# Editing a nanobody against a DUF2922 protein

The target was the DUF2922 domain-containing protein of Candidatus Avacidaminococcus intestinavium, possibly just one domain of it.

Target sequence: MSKVLELVFKDAKGKTKSFNINDPRDTVTKAEAETAMKSIITANVFNTTNGDLTDISEARVRTTVVEPLA

Starting nanobody, numbered sequentially along the chain: QVQLVESGGGSVQAGGSLRLSCAASGYPAGVSPMGWFRQAPGKEREGVAALARLFGATYYADSVKGRFTVSLDNAKNTVYLQMNSLKPEDTALYYCAAFGLGFFHPLEEKDVRYWGQGTQVTVSA

Modelled complex:
């Protein structure tokens, strides 16, 4: 079982870009994630081919389970 | 403008300890992923340790688990690598790294966006 925290932003053209963090702690809250994302936007150090990150789109955890066949 | 400035390298005897520092400016080290890589003579650069501190994520290469600890002083925006029980095999140029957008593949340099200049660590037998 693996978990990925996906911090999804919008750039200046409305396209989505993300940070995807493997194995986040189990207690990450929406509020913590959104606060971090605002800090990332404010720092303005992650330009894209479409310009700067401008907005939060979503913060979510993706869980993947891979079971081997017997 | 992002700058990463490493310090703390030097020479030590096997079994010794060193603490490396990476002072970050312009990069929010407390919320964005950072890591340490190293390059030994004649080898490719390899990932050593990484963290995304706010989210509780830390990662270590198998060769350093139990000996090295990555940490952050959020007030100083500085990432540390505490290296204990050093071995001659740990001799390398150590780089601070800050990751860009996309998948954060810890210990893989393909997602590193900003590098420091490196600090040399030499471990004598």
């Amino acid at each position: 079982m693996s978990k990925v925290l996906e911090l999804v932003f919008k750039d200046a053209k409305g396209k989505t870009k993300s940070f995807n963090i493997n194995d986040p702690r189990d207690t990450v809250t929406k509020a913590e994630a959104e606060t971090a994302m605002k800090s990332i936007i404010t720092a303005n150090v992650f330009n894209t081919t479409n310009g700067d990150l401008t907005d939060i789109s979503e913060a979510r955890v993706r869980t993947t389970v891979v079971e081997p066949l017997a | 403008q992002v700058q990463l400035v490493e310090s703390g390298g030097g020479s030590v005897q096997a079994g010794g300890s060193l603490r490396l520092s990476c002072a970050a400016s312009g990069y929010p080290a407390g919320v964005s992923p950072m890591g340490w890589f190293r390059q030994a003579p004649g080898k490719e650069r390899e990932g050593v340790a990484a963290l995304a501190r706010l989210f509780g994520a830390t990662y270590y290469a198998d060769s350093v688990k139990g000996r090295f600890t990555v940490s952050l002083d959020n007030a100083k925006n500085t990432v540390y690598l505490q290296m204990n029980s050093l071995k001659p095999e740990d001799t390398a140029l150590y780089y601070c790294a800050a990751f860009g957008l996309g998948f954060f593949h810890p210990l893989e340099e393909k997602d590193v966006r900003y590098w420091g200049q490196g600090t040399q660590v030499t471990v004598s037998a």

All structures and binding effects described here were computed, and none was measured.

## The binder's CDR loops

Trial 1 changed G to Q at position 56, in CDR2, and ranked lower than the parent sequence, meaning the best design so far. Neither had a reliable pose on the target, so contacts could not explain the difference.

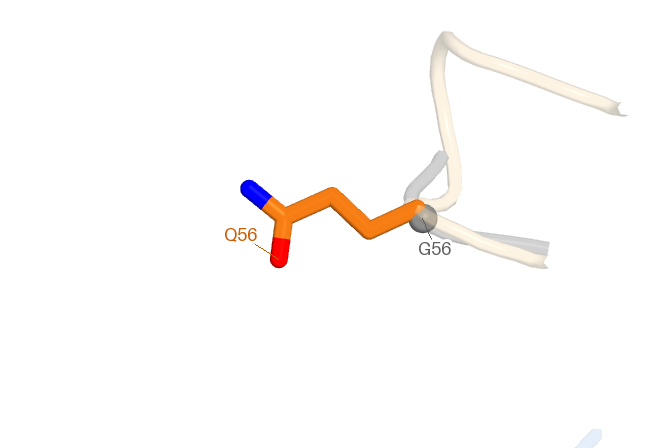
G to Q at position 56, old binder overlaid on the new pose, with no target residue near enough to draw; close-ups show old side chains gray, new ones orange and target residues blue. Dashes in these pictures mark polar contacts in a single prediction; a bond that most other predictions lack is treated as absent in the text.

In trial 2, F to I at position 99 in CDR3 also ranked lower. An aromatic ring became a branched aliphatic group, and the binder's placement remained uncertain.

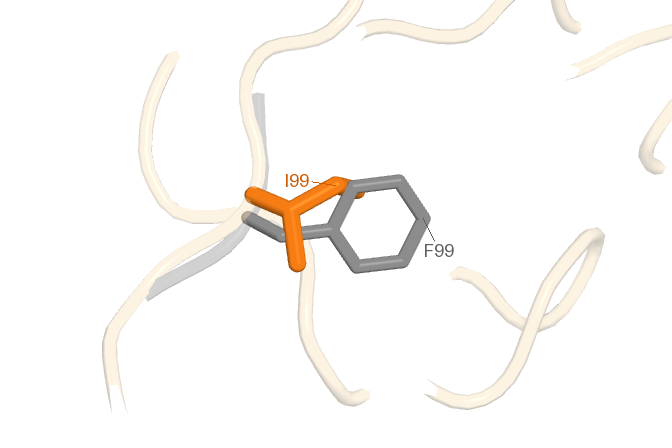
F to I at position 99, with no target residue near enough to draw.

Trial 3 paired Y to S at position 27 in CDR1 with G to P at position 102 in CDR3, and ranked lower. Proline restricts the backbone and removes its amide hydrogen, but without a dependable pose neither edit could be blamed.

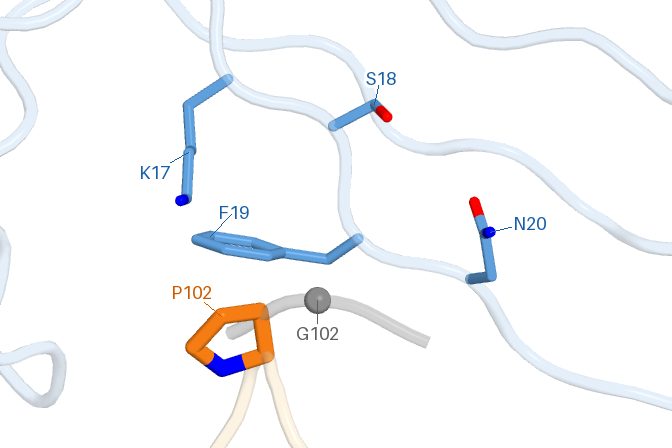
G to P at position 102, beside target K17, S18, F19 and N20.

R to D at position 113, trial 4, left the rank about level and was not kept. It reversed a charge in CDR3, but D113 made no consistent contact with the target.

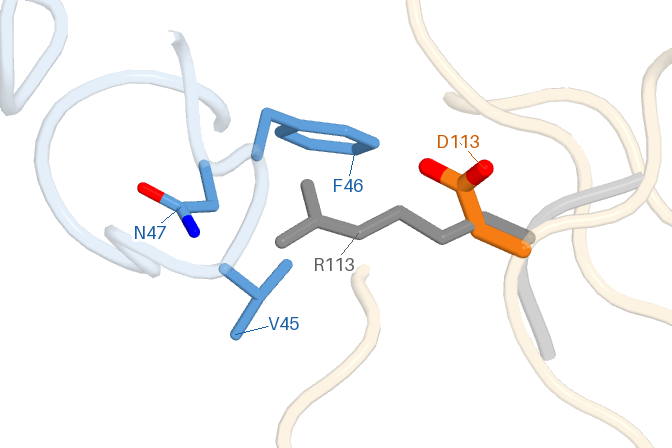
R to D at position 113, near target V45, F46 and N47.

Trial 5 combined Y to V at position 59 in CDR2 with G to Y at position 100 in CDR3. It ranked lower, with one loop losing a ring, the other gaining one, and no credible pose emerging.

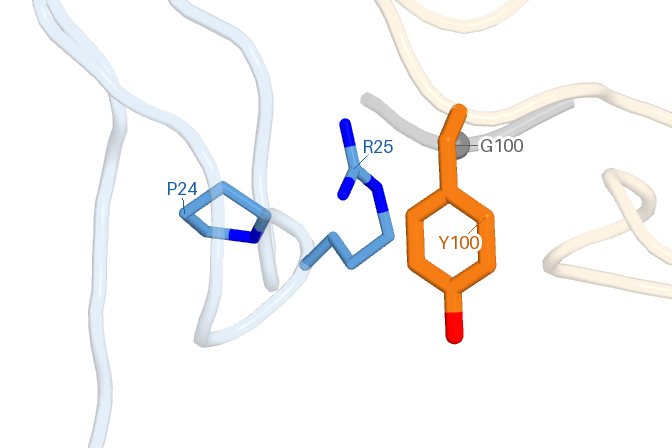
G to Y at position 100, with target P24 and R25, old binder overlaid on the new pose.

With A to Y at position 52, trial 6 ranked lower. This added considerable bulk to CDR2, though the model was too uncertain to say whether crowding mattered.

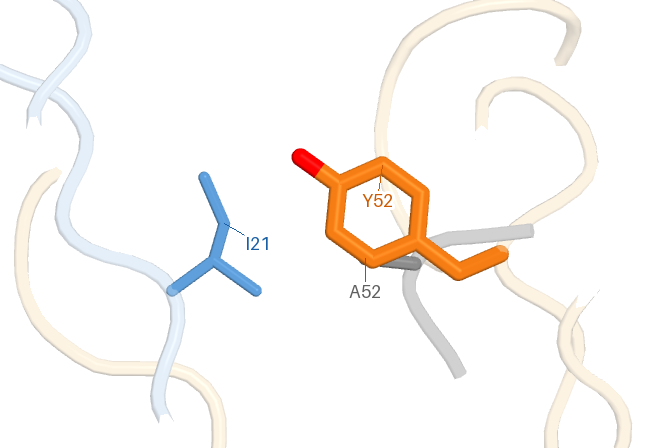
A to Y at position 52, near target I21.

Trial 7, G to E at position 56 with F to Y at position 103, ranked lower too. The added charge in CDR2 and hydroxyl in CDR3 left the binding site unresolved.

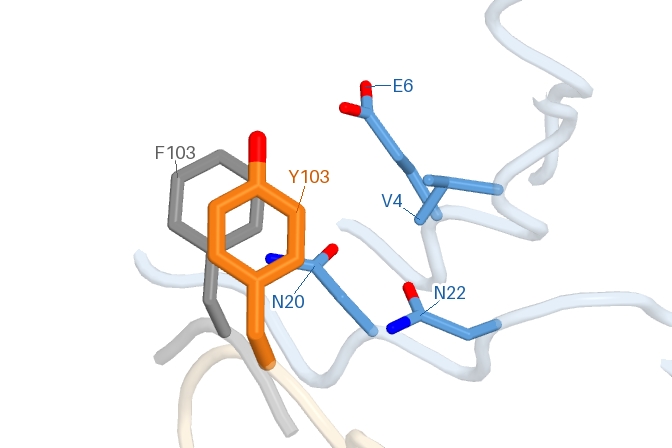
F to Y at position 103, with target V4, E6, N20 and N22.

## The CDR2 side of the interface

Trial 8 introduced F to K at position 55 and G to I at position 102, and ranked lower. CDR2 traded a ring for a charge and CDR3 lost a flexible glycine, again without interpretable contacts.

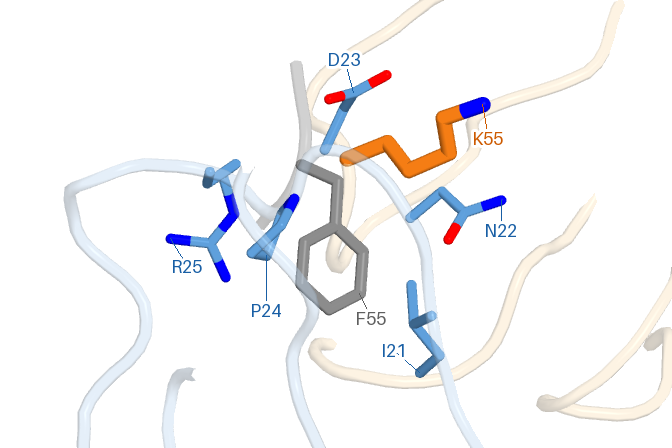
F to K at position 55, with target I21 through R25, old binder overlaid on the new pose.

Trial 9 changed A to M at position 57 and ranked far higher, becoming the parent sequence. The binder now had a well-defined pose, with M57 resting against P24 and R25 in a target loop. Methionine's long, flexible, nonpolar side chain probably reached the proline ring and the arginine's aliphatic stem where alanine could not.

In this pose, CDR2 also met the target's helix around A36, while CDR3 formed backbone hydrogen bonds along the strand running from S18 to N22.

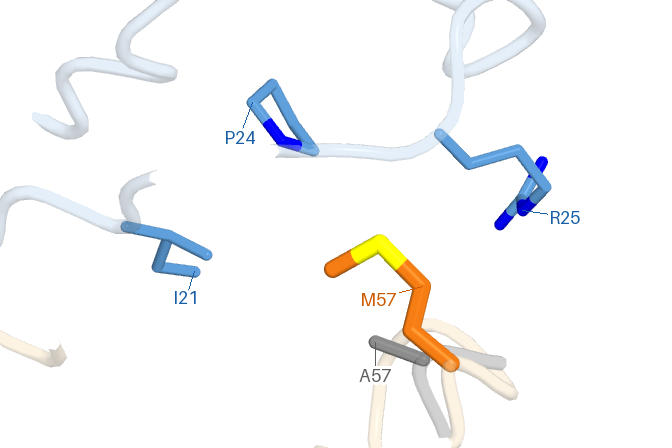
A to M at position 57, with target I21, P24 and R25, old binder overlaid on the new pose.

## CDR3 and the target's strand

In trial 10, L to V at position 101 and F to A at position 104 together ranked far lower, and the pose became unreliable. Binder L101 had packed against target F19 and F46. Binder F104 had covered target F19 and I21 while its backbone bonded to N20 and N22. Shrinking both side chains probably left this hydrophobic surface poorly covered, though their shares could not be separated.

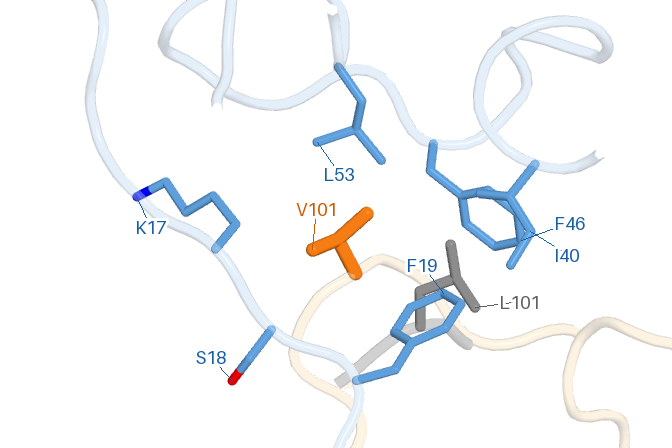
L to V at position 101, with target residues including F19, I40 and F46.

Trial 11 made F to H at position 104 and H to Y at position 105. It ranked far lower and likewise lost a dependable pose. Histidine offered a smaller, more polar ring to target F19 and I21, while tyrosine displaced a histidine that had packed against and hydrogen-bonded to target N22. Either could have unsettled the strand pairing.

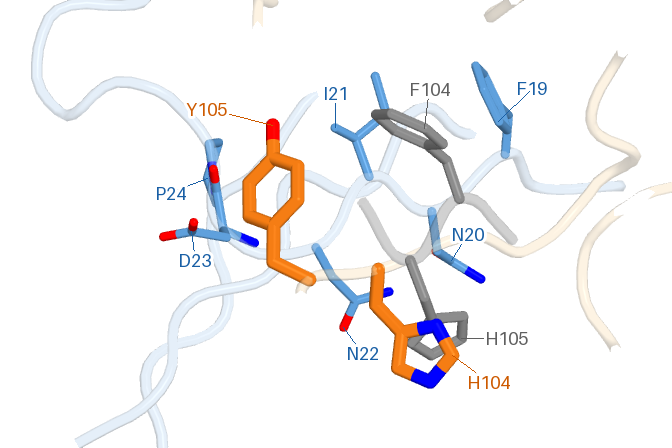
F to H at position 104 and H to Y at position 105, with target F19 through P24, variant overlaid on the earlier pose.

## The target's helix and the loop beside it

L to I at position 54, trial 12, ranked far lower. Binder L54 had lain across A36, S39 and I40 of the target's helix, whereas I54 reached only A36. Binder F104 also lost its packing on target F19. Isoleucine is the same size as leucine but branches closer to the backbone, so this site apparently read shape as well as hydrophobicity.

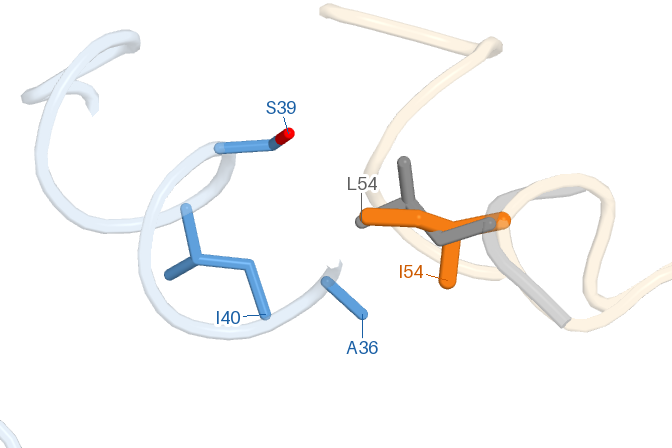
L to I at position 54, against target A36, S39 and I40.

Trial 13 joined P to N at position 28 with M to R at position 57, and ranked far lower. No trustworthy pose remained. In CDR1, P28 had touched target V45, while M57 had leaned on target P24 and R25. An arginine beside R25 might have been repelled, but the loss of the proline could also have contributed.

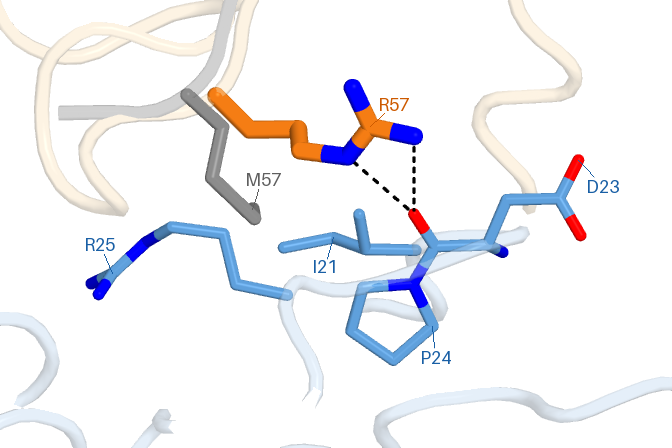
M to R at position 57, with target I21, D23, P24 and R25.

For trial 14, Y to F at position 59 came with P to I at position 106, and the design ranked far lower. Binder Y59 had packed on target D23 and hydrogen-bonded to its backbone. F59, lacking the hydroxyl, contacted target I21 instead. Binder I106 exchanged proline's packing on target N22 for a backbone hydrogen bond to it.

Other contacts shifted as well. Binder L101 gained target L53, and G102 gained a backbone bond with target S18 while losing one to N20. F104 lost its packing on F19 and a bond to N22. The new contacts apparently did not compensate for the old ones.

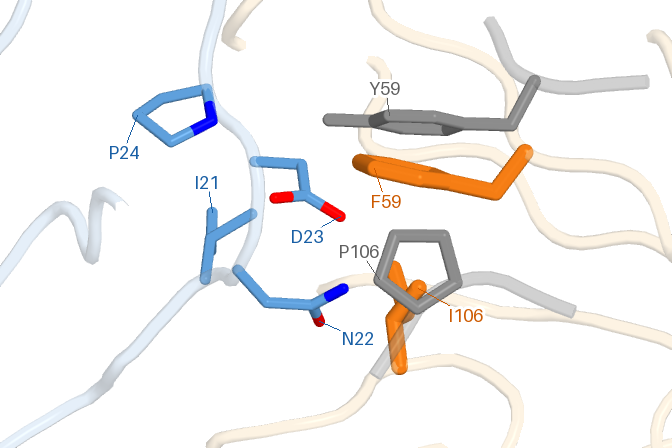
Y to F at position 59 and P to I at position 106, with target I21 through P24.

Trial 15 brought F to L at position 55 and G to E at position 102. It ranked higher, and both edits entered the parent sequence. Binder F55 had touched target L5, L7, I21, V28, E32, A33 and A36. L55 retained only the A36 packing and a backbone hydrogen bond to target R25.

Meanwhile, binder E102 kept the backbone pairing with target N20, packed against target K17 and formed a salt bridge with it. Binder L101 also reached target I40. The charge pair was a plausible source of the gain, but neither edit was tested alone.

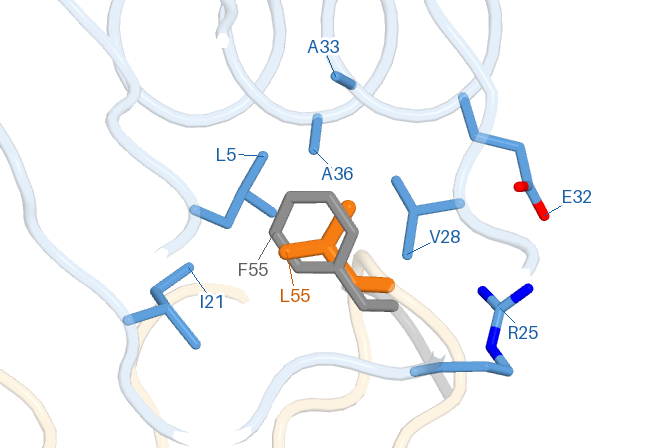
F to L at position 55, with target residues including R25, E32 and A36.

Trial 16, L to Y at position 54 plus Y to L at position 59, ranked far lower and had no reliable pose. Tyrosine may have fitted poorly where L54 met the target's helix, and leucine could not reproduce Y59's side-chain hydrogen bond to target D23.

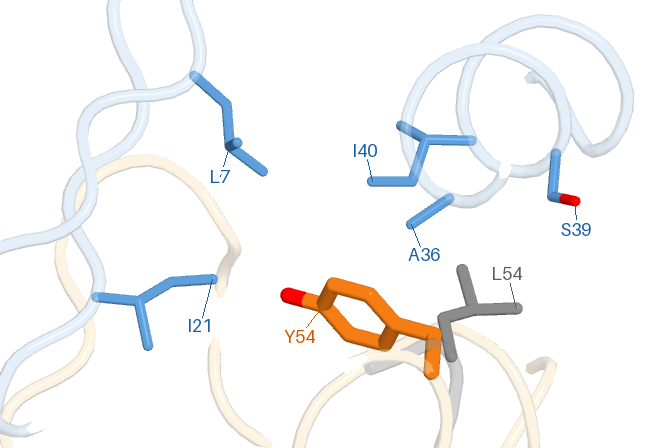
L to Y at position 54, with target L7, I21, A36, S39 and I40.

## Around target F19 and N20

Trial 17 changed P to I at position 33 and F to S at position 103. It ranked about the same and was set aside. In CDR1, I33 kept proline's contact with target F19 and added I21. Binder S103 only grazed target F19 and N20, whereas F103 had packed on N20. Elsewhere, binder P106 gained target D23, V31 and L54 lost target I40, and E102 lost its packing on K17. Gains and losses may have roughly cancelled.

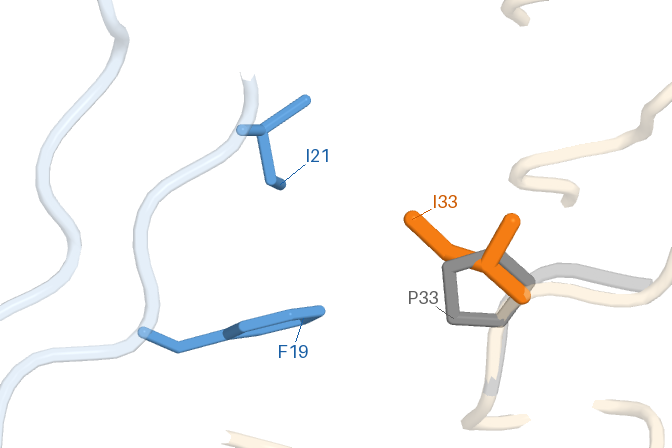
P to I at position 33, against target F19 and I21.

With G to S at position 56 and F to N at position 103, trial 18 ranked higher, and both edits were kept. Binder S56, like the glycine, only brushed target R25. N103 replaced ring packing on target N20 with a hydrogen bond, a natural match between amides that may explain the gain, although the edits were not separated. Binder M57 also reached target I21, while Y27, L101 and E102 lost their packing on target F46, I40 and K17, respectively.

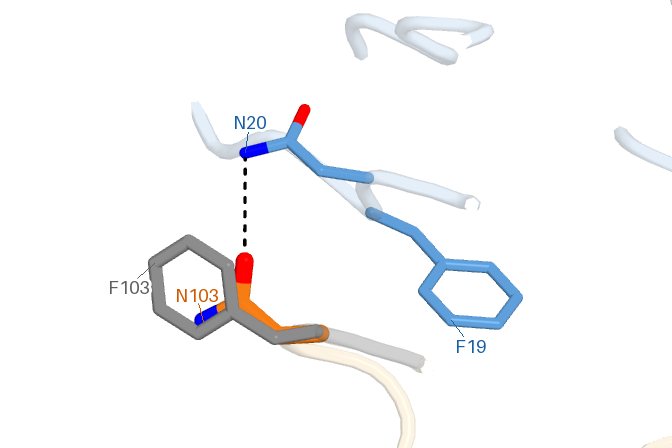
F to N at position 103, beside target F19 and N20.

## The whole interface

The design from trial 18 was the best overall, ranking far higher than the start with a confidently predicted interface. It carried L55, S56, M57, E102 and N103.

Final sequence: QVQLVESGGGSVQAGGSLRLSCAASGYPAGVSPMGWFRQAPGKEREGVAALARLLSMTYYADSVKGRFTVSLDNAKNTVYLQMNSLKPEDTALYYCAAFGLENFHPLEEKDVRYWGQGTQVTVSA

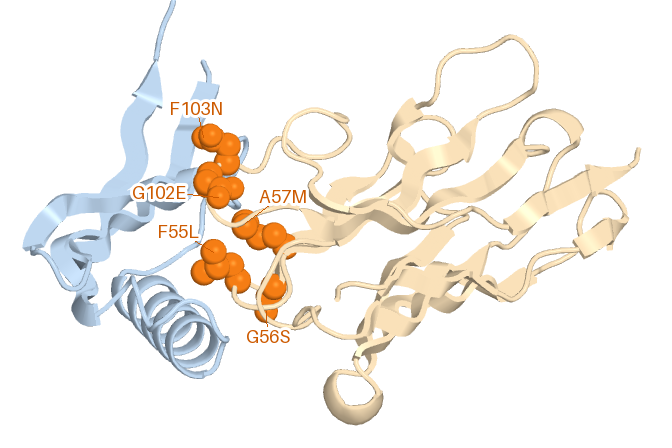
The final complex, with the target pale blue, the binder pale orange and side chains that differ from the start as orange spheres.

The predictions favored a binder whose CDR2 spanned the target's helix and loop. The clearest evidence came from single edits: methionine at binder position 57, against target P24 and R25, and leucine at 54, against A36, S39 and I40. Binder L55 and V31 added nonpolar cover on the helix, and Y59 supplied a hydrogen bond to the backbone of target D23.

Along the target's strand, they favored backbone pairing through binder positions 102 and 104, with hydrophobic P33, L101 and F104 over target F19. Polar partners suited the target's asparagines, with binder N103 at N20 and H105 at N22, backed by P106. E102 stayed, but its salt bridge to target K17 was absent from the final contacts, so the value of its charge remained uncertain.

The predictions argued most directly against isoleucine at binder position 54. On the weaker evidence of paired edits, they also disfavored tyrosine at 54, arginine at 57, removing the hydroxyl at 59, and smaller or more polar side chains in place of L101 and F104.